The target is a DUF6318 family protein from Arthrobacter.
Target sequence: MAASALALAACNGGGNPPGTDPTSASASASESASVTPTPTPSAAYKPADAKGKAQNVPVPVLPEAAKTETKEGLEAFADYWFKLLDYAYETGDISGLGAVTSPACELCSNITTSLSTNYEGDRWLAGGKLVTPSITTTFTPESDGSYQVLVQVQQAAISYFAPGGSQFRSPTPPSDTGNVLLVEFKDRGWYLSGLHPIR
Starting binder, the first reference: GKKLYLLLGAIMMMLEEFEKNPNFNFSFYFIDLDPDDYDFDDDFDEEDFEEFFESLKKAKTPEELLEAFRKFKEKKQ

Modelled complex:
């Protein structure tokens, strides 16, 4: 059990053994015993800006619901996939996306190639936050067993920085787009096999 | 082609979502539709897509969305 910092009520000195009504009380801290390494103080998340890359970006975690072939699992996976894309925009790290994205998704390959290129030479992106306010599926498998998912995707403006804070390309304006996802469940997991903007 | 198939599938998903959520906003999905991005074939030409997409952009209710879909399908040759 981690040592707790116990705060005691202030004691009045003065040779009086009985407790004096305390003027303040400190809250006791209670920490869970840990069978894993004691967490070190985590470095604070800092978003990217003109001064530098994002720091300590939380890695998206696969939701428990997304481990099953259900309507709720498909919806959770669609959300997770865009959290991985958001992470890739913020960090340049496309490995999480790649693990759940089929090579058949041509647009996905184009996006990840573009992200890798933009992060070359110690360059980085700022902004570009992705949210998915609407995720809809009938949960009706296609003849090949895949599912369609309709996703509204909103992305904030993106700025493009090089070392020293200069911008190496014009910002991308914010967007709000509809997309159809093609998603398959195989080998105990979901995989995105297609990403198709409605346009 | 496939792009049209996916658009029609999206419309079906919008109709199902509207039954559950009457405040579901489907009209924004059609703002950027462009007939030039679609392959014409023996069943549908560019004018058919133009008329369809204008109807989708104007639709405010699931009934209007269904009517746009029905009229487009009636043009099939």
């Amino acid at each position: 059990m981690a040592a707790s910092a116990l705060a005691l009520a202030a004691c009045n000195g003065g040779g009086n053994p009985p407790g004096t009504d305390p003027t303040s009380a400190s809250a006791s801290a209670s920490e869970s015993a840990s069978v894993t390494p004691t967490p070190t103080p985590s470095a604070a998340y800092k978003p990217a800006d003109a001064k530098g890359k994002a720091q300590n970006v939380p890695v998206p975690v696969l939701p428990e619901a997304a481990k099953t072939e259900t309507k709720e699992g498909l919806e959770a996976f669609a959300d997770y996939w865009f959290k991985l894309l958001d992470y890739a925009y913020e960090t340049g790290d496309i490995s999480g996306l790649g693990a759940v994205t089929s090579p058949a998704c041509e647009l996905c390959s184009n996006i990840t190639t573009s992200l890798s290129t933009n992060y070359e030479g110690d360059r980085w992106l700022a902004g570009g936050k992705l949210v998915t306010p609407s995720i809809t599926t009938t949960f009706t498998p296609e003849s090949d067993g895949s599912y369609q998912v309709l996703v509204q995707v909103q992305q904030a403006a993106i700025s493009y920085f090089a070392p020293g804070g200069s911008q190496f390309r014009s910002p991308t304006p914010p967007s709000d787009t509809g997309n159809v996802l093609l998603v398959e469940f195989k080998d105990r997991g979901w995989y995105l096999s297609g990403l198709h903007p409605i346009r | 082609g496939k792009k049209l198939y996916l658009l029609l599938g999206a419309i079906m998903m919008m109709l199902e979502e509207f039954e559950k959520n009457p405040n579901f906003n489907f009209s924004f999905y059609f703002i950027d539709l462009d007939p030039d991005d679609y392959d014409f074939d023996d069943d549908f030409d560019e004018e058919d897509f133009e008329e369809f997409f204008e109807s989708l952009k104007k639709a405010k209710t699931p009934e209007e969305l269904l009517e746009a879909f029905r009229k487009f399908k009636e043009k099939k040759q």
Everything said here about structure or binding is a model's prediction, and none of it has been measured in an experiment.

What's the likely effect of making the replacements L7S and D34E together? In the binder, L7 sits on the first helix and lightly touches the target's I198, while D34, in a loop, grazes the target's R199. Likely a large loss in binding. The model can no longer place the binder with confidence, so there are no new contacts to read. D34E keeps its negative charge, whereas L7S swaps a greasy side chain for a small polar one, which may hurt beside I198, but the round can't separate the two. The reference stays as it was.

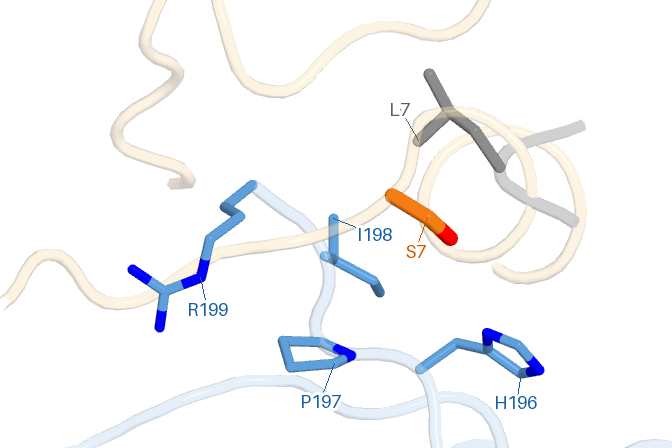
Binder replacement L7S laid onto the earlier design's pose, with the old side chain gray, the new one orange and target residues H196, P197, I198 and R199 blue. Here and below, any dashes link polar atoms that lie close in one sampled model; the text goes by what most predictions agree on, which may be fewer bonds.

Is the variant with F28I and D34G worth pursuing for binding? F28, on the binder's second helix, lies against the target's Q152, D176 and T177. D34 is the loop residue that brushes R199. No, it is predicted to bind far worse, and again no trustworthy placement comes back. One replacement removes an aromatic ring and the other a negative charge near a positive one. Either loss could plausibly matter, and the reference is unchanged.

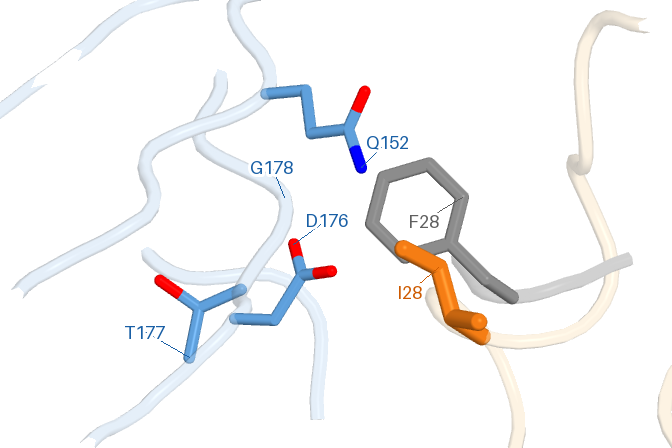
Binder replacement F28I beside target residues Q152, D176, T177 and G178.

Suppose L7I and L33M were introduced into the binder. What would happen to its binding? L7 has its light touch on the target's I198, and L33, in the loop after the second helix, rests on R199. The binding would probably weaken, and by a lot. Both new side chains are still greasy and similar in size to leucine, yet the predicted complex loses its definition. Nothing in the contacts explains so large a drop. We keep the same reference.

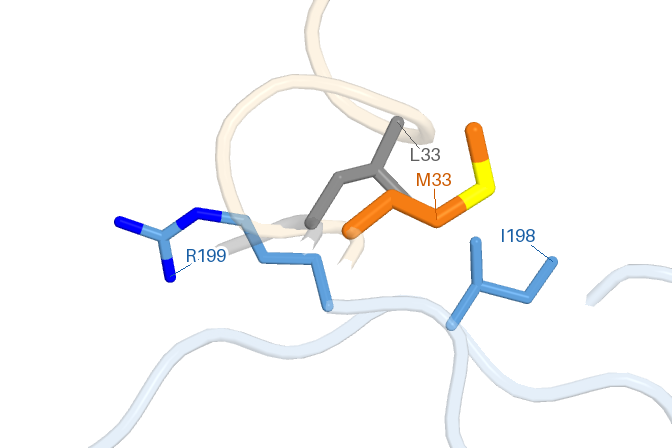
Binder replacement L33M beside target residues I198 and R199.

So if I introduce L6I and D37M, does binding go down? L6, on the first helix, sits against the target's H196, and D37, in the loop, only skims R199. No, the prediction says it goes up. I6 now touches V180 as well as H196, and M37 settles properly against R199, as does its neighbor Y38. The binder's K3 gives up a hydrogen bond to the backbone of R199. A branched, greasy side chain probably suits V180, though the two replacements share the credit. Both are carried forward in the new reference.

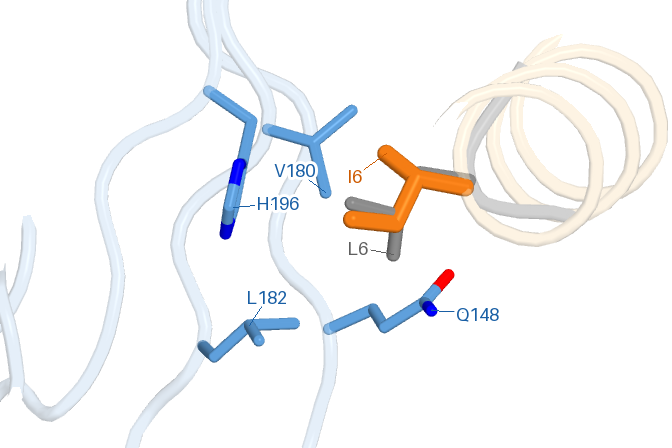
Binder replacement L6I beside target residues Q148, V180, L182 and H196.

Does the variant with F28Y and L33D weaken or strengthen the association of the binder with the target? F28 still covers Q152, D176 and T177, and now G178 too. L33 lies on I198 and R199. Weakens it, severely, by the model's reckoning, with no reliable arrangement left to inspect. F28Y only adds a hydroxyl to the ring, while L33D puts a charge where a greasy side chain met I198. That second change may be the costlier, but this is a guess. The reference holds.

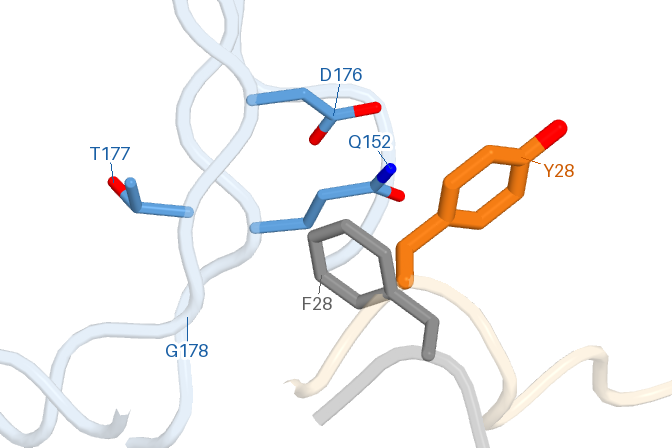
Binder replacement F28Y beside target residues Q152, D176, T177 and G178.

What's the likely effect of M13F with E17R? Both residues are on the first helix. M13 reaches across the target's T136, T138, Q148, V149 and L150, and E17 leans on T136. Likely a large loss in binding, with the binder's position left uncertain. M13F brings in a rigid ring and E17R reverses a charge, so either may disturb this stretch of helix. The reference is not replaced.

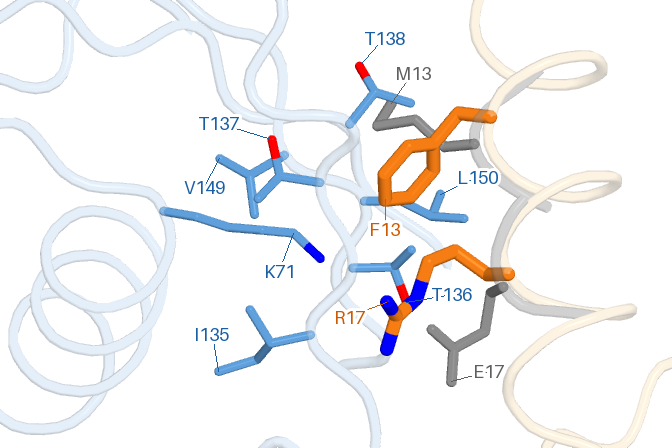
Binder replacements M13F and E17R laid onto the earlier design's pose, near target residues K71, I135, T136, T137, T138, V149 and L150.

Is the variant with I6H and Y38E worth pursuing for binding? I6 holds V180 and H196. Y38, in the loop, lies against R199 and makes a hydrogen bond to that residue's backbone. No, it is predicted to bind much worse, and the interface can't be modelled with confidence. I6H trades a greasy side chain for a polar one beside V180, and Y38E removes an aromatic ring, so two established contacts are put at risk at once. We go on from the same reference.

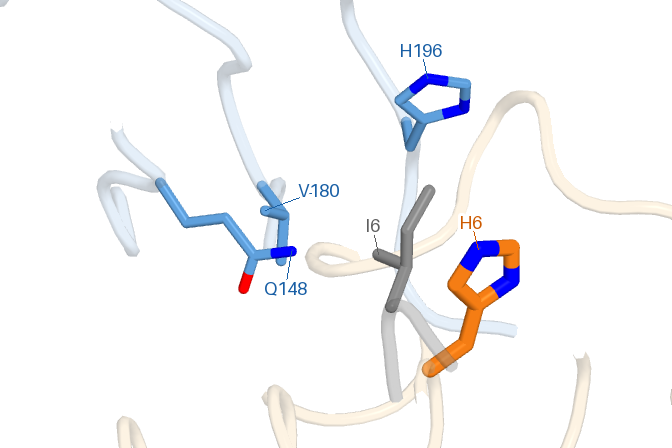
Binder replacement I6H laid onto the earlier design's pose, near target residues V180, H196 and Q148.

Suppose G9D and Y29S were introduced. What would happen to binding? G9, on the first helix, barely meets the target's Q148. Y29, on the second, spreads over L150, G178 and I198. Binding would probably weaken a great deal, and the model loses its grip on the pose. Serine is far too small to cover what a tyrosine covers, which may be the main trouble, though G9D also adds a charge. The reference survives.

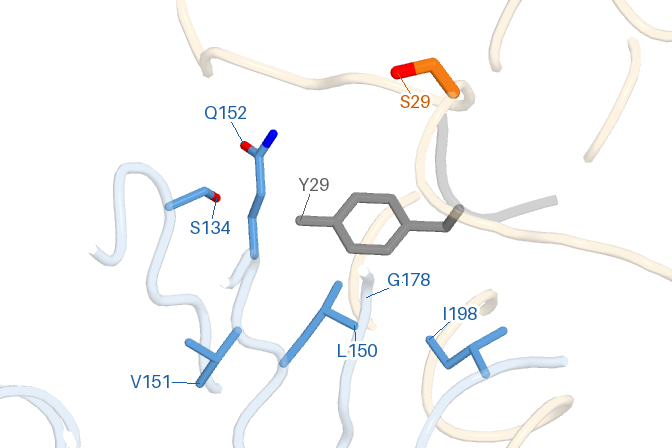
Binder replacement Y29S laid onto the earlier design's pose, near target residues S134, L150, V151, Q152, G178 and I198.

So if I introduce I6H again, this time with Y38N, does binding go down? The old contacts are the ones we know: I6 on V180 and H196, Y38 on R199 and bonded to its backbone. Yes, it is predicted to drop sharply, and no dependable complex emerges. Asparagine carries no charge, so a negative charge at position 38 is not needed for a poor result. What this pair shares with the earlier one is I6H and the loss of the tyrosine ring. The reference remains.

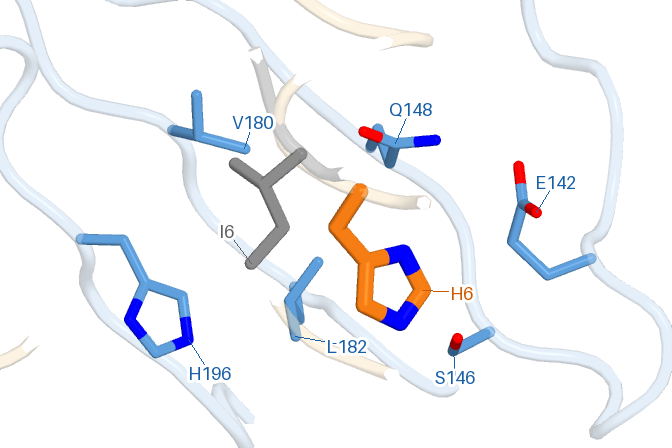
Binder replacement I6H beside target residues E142, S146, Q148, V180, L182 and H196.

Does the variant with M13I and K73Q weaken or strengthen the association? M13 still touches T136, T138, Q148, V149 and L150. K73, on the binder's last helix, has no steady contact with the target. Strengthens it, in the model's view. I13 keeps every one of those neighbors except V149, and Q73 touches nothing steadily either. Isoleucine is greasy like methionine, which fits the contacts kept, but they don't show why the result is better. Both replacements enter the new reference.

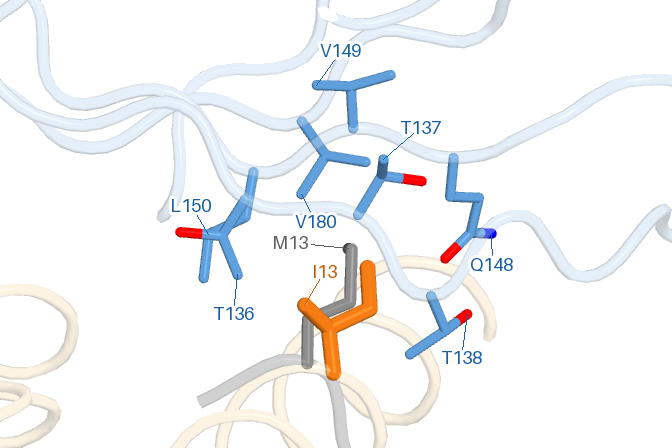
Binder replacement M13I beside target residues T136, T137, T138, Q148, V149, L150 and V180.

What's the likely effect of I6V and F28I? I6 rests on V180 and H196, F28 on Q152, D176 and T177. Likely a loss in binding, though here the complex is still modelled clearly enough to read. V6 keeps both of its partners. I28 keeps only Q152, while Y29 picks up a contact there. The smaller side chain without a ring probably covers less at position 28, although I6V may contribute. The reference stands.

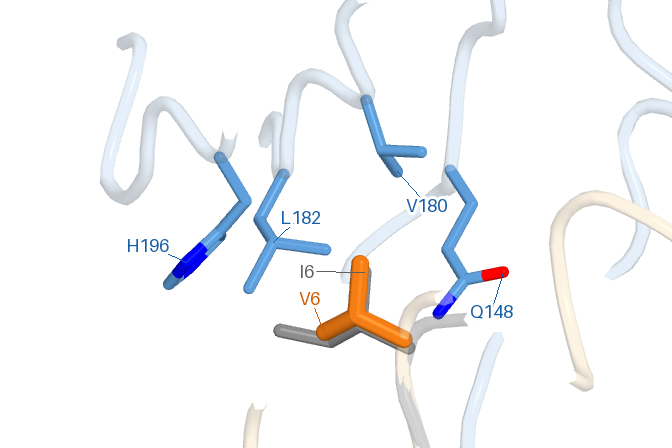
Binder replacement I6V beside target residues Q148, V180, L182 and H196.

Is the variant with E17W and Y38E worth pursuing for binding? E17 lies against T136, and Y38 has its contact and backbone hydrogen bond at R199. No, it is predicted to bind far worse, without a settled pose. E17W replaces a charged side chain with a much bulkier aromatic one, and Y38E once more takes away the loop's ring. The round can't say which does more harm. The reference is kept.

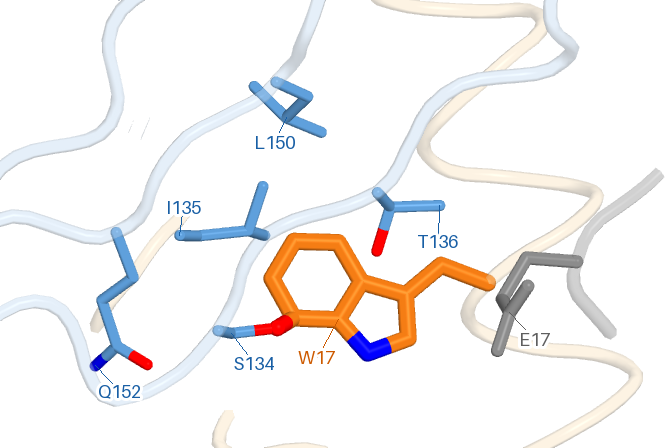
Binder replacement E17W beside target residues S134, I135, T136, L150 and Q152.

Suppose E16Y and F24N were introduced. What would happen? E16, on the first helix, touches T138. F24, in the loop between the first two helices, lightly meets S134, T136 and L150. Binding would probably weaken badly. Y16 still sits on T138 and I6 gains L182, but N24 has no steady contact, L33 lets go of I198, and M37 and Y38 come off R199. Polar asparagine is likely a poor stand-in for phenylalanine near L150, though that alone doesn't explain the losses around R199. No change to the reference.

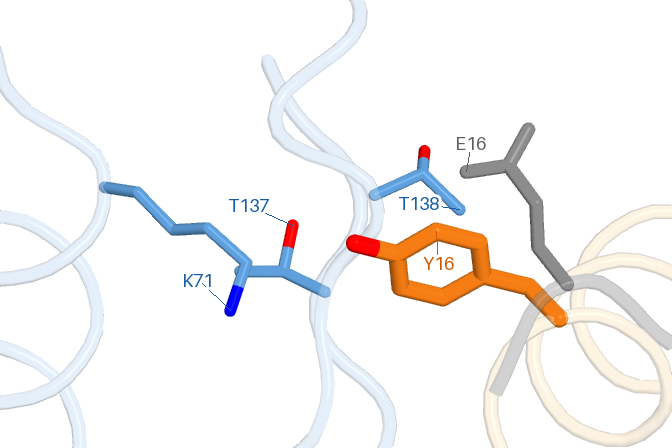
Binder replacement E16Y beside target residues K71, T137 and T138.

So if I introduce I6L and F24H, does binding go down? I6 covers V180 and H196, and F24 makes its light contacts with S134, T136 and L150. Yes, the predicted drop is large, and the placement becomes unreliable. Leucine is what the starting binder had at position 6, and that design had a well-defined predicted interface. So F24H, or the combination, seems the likelier culprit. The reference stays put.

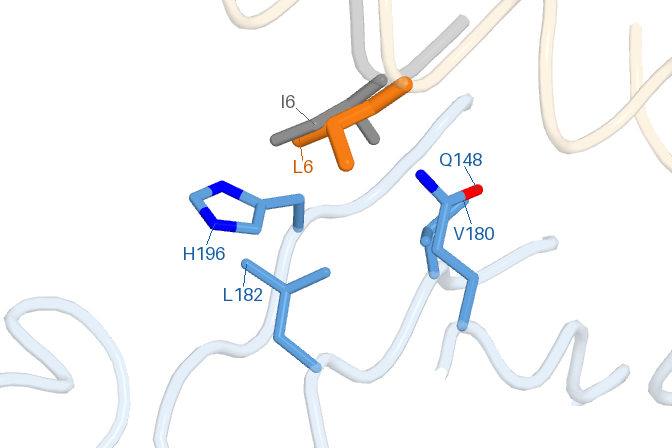
Binder replacement I6L beside target residues Q148, V180, L182 and H196.

Does the variant with Y5W and Y29E weaken or strengthen the association? Y5, on the first helix, hydrogen-bonds to the target's E142. Y29 bonds to S134 and lies over L150, G178 and I198. Weakens it, by a wide predicted margin, and no firm contacts can be drawn. Y29E sets a negative charge among greasy neighbors, a plausible cause, but Y5W is not cleared. We hold on to the reference.

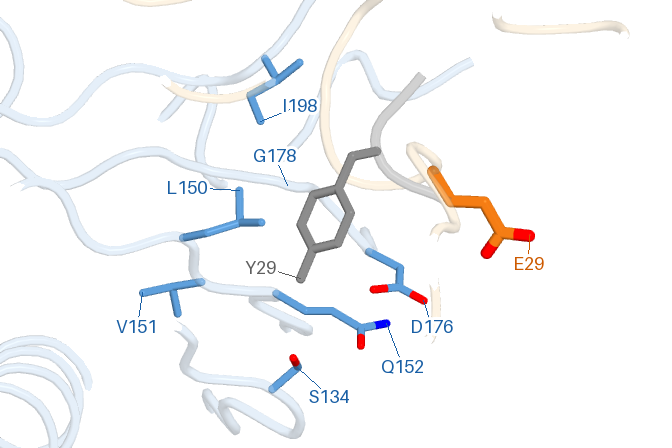
Binder replacement Y29E laid onto the earlier design's pose, near target residues S134, L150, V151, Q152, D176, G178 and I198.

What's the likely effect of I13S and E17S? I13 touches T136, T138, Q148 and L150, and E17 touches T136. Likely a large loss in binding. S13 keeps only T136, and S17 keeps its place there. Y5 now lies against E142, but L33 loses I198 and Y38 no longer rests on R199. Serine is probably too small and too polar to replace isoleucine near L150. The reference does not move.

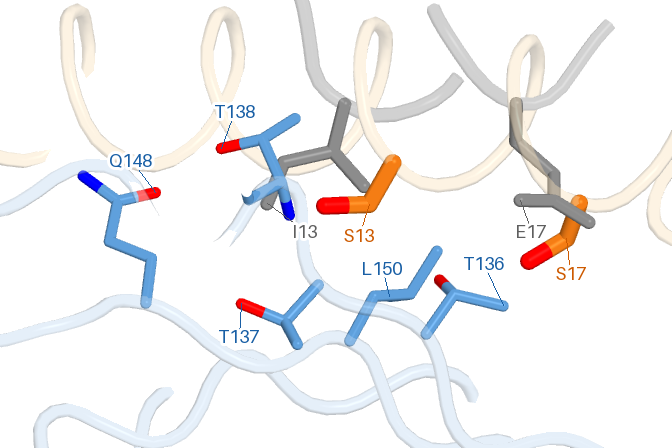
Binder replacements I13S and E17S beside target residues T136, T137, T138, Q148 and L150.

So the best design is the starting binder with L6I, D37M, M13I and K73Q, predicted to bind better than the start.
Final binder: GKKLYILLGAIMIMLEEFEKNPNFNFSFYFIDLDPDMYDFDDDFDEEDFEEFFESLKKAKTPEELLEAFRKFQEKKQ

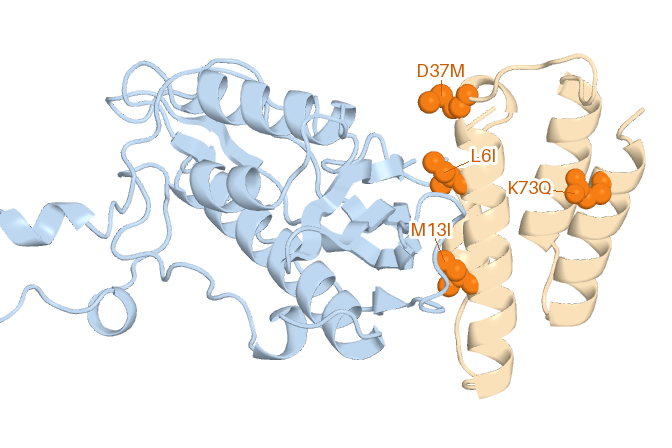
The whole final complex, with the target pale blue, the binder pale orange, and the side chains that differ from the start shown as orange spheres.

What, then, does this target want from a binder? Nearly every round changed two positions at once, so these are leanings. On the first helix, the predictions favor greasy side chains at 6 and 13, facing V180 and H196 in one case and T136, T138, Q148 and L150 in the other. Isoleucine serves at both. Histidine at 6, and phenylalanine or serine at 13, appear only in variants that do far worse. E17 is best left alone, since arginine, tryptophan and serine all arrive with large losses.

On the second helix, the predictions favor aromatic rings: F28 over Q152, D176 and T177, and Y29 over L150, G178 and I198. Even tyrosine at 28 comes with a heavy loss, though L33D came with it. In the loop, they favor L33 and M37 against I198 and R199, and Y38 with its ring and its hydrogen bond to the backbone of R199. Avoid small or charged side chains where these greasy and aromatic ones sit, and be wary of polar ones at 24. One matter stays open: the binder's K20 lies close to the target's K71, two like charges, and no round tests a change there.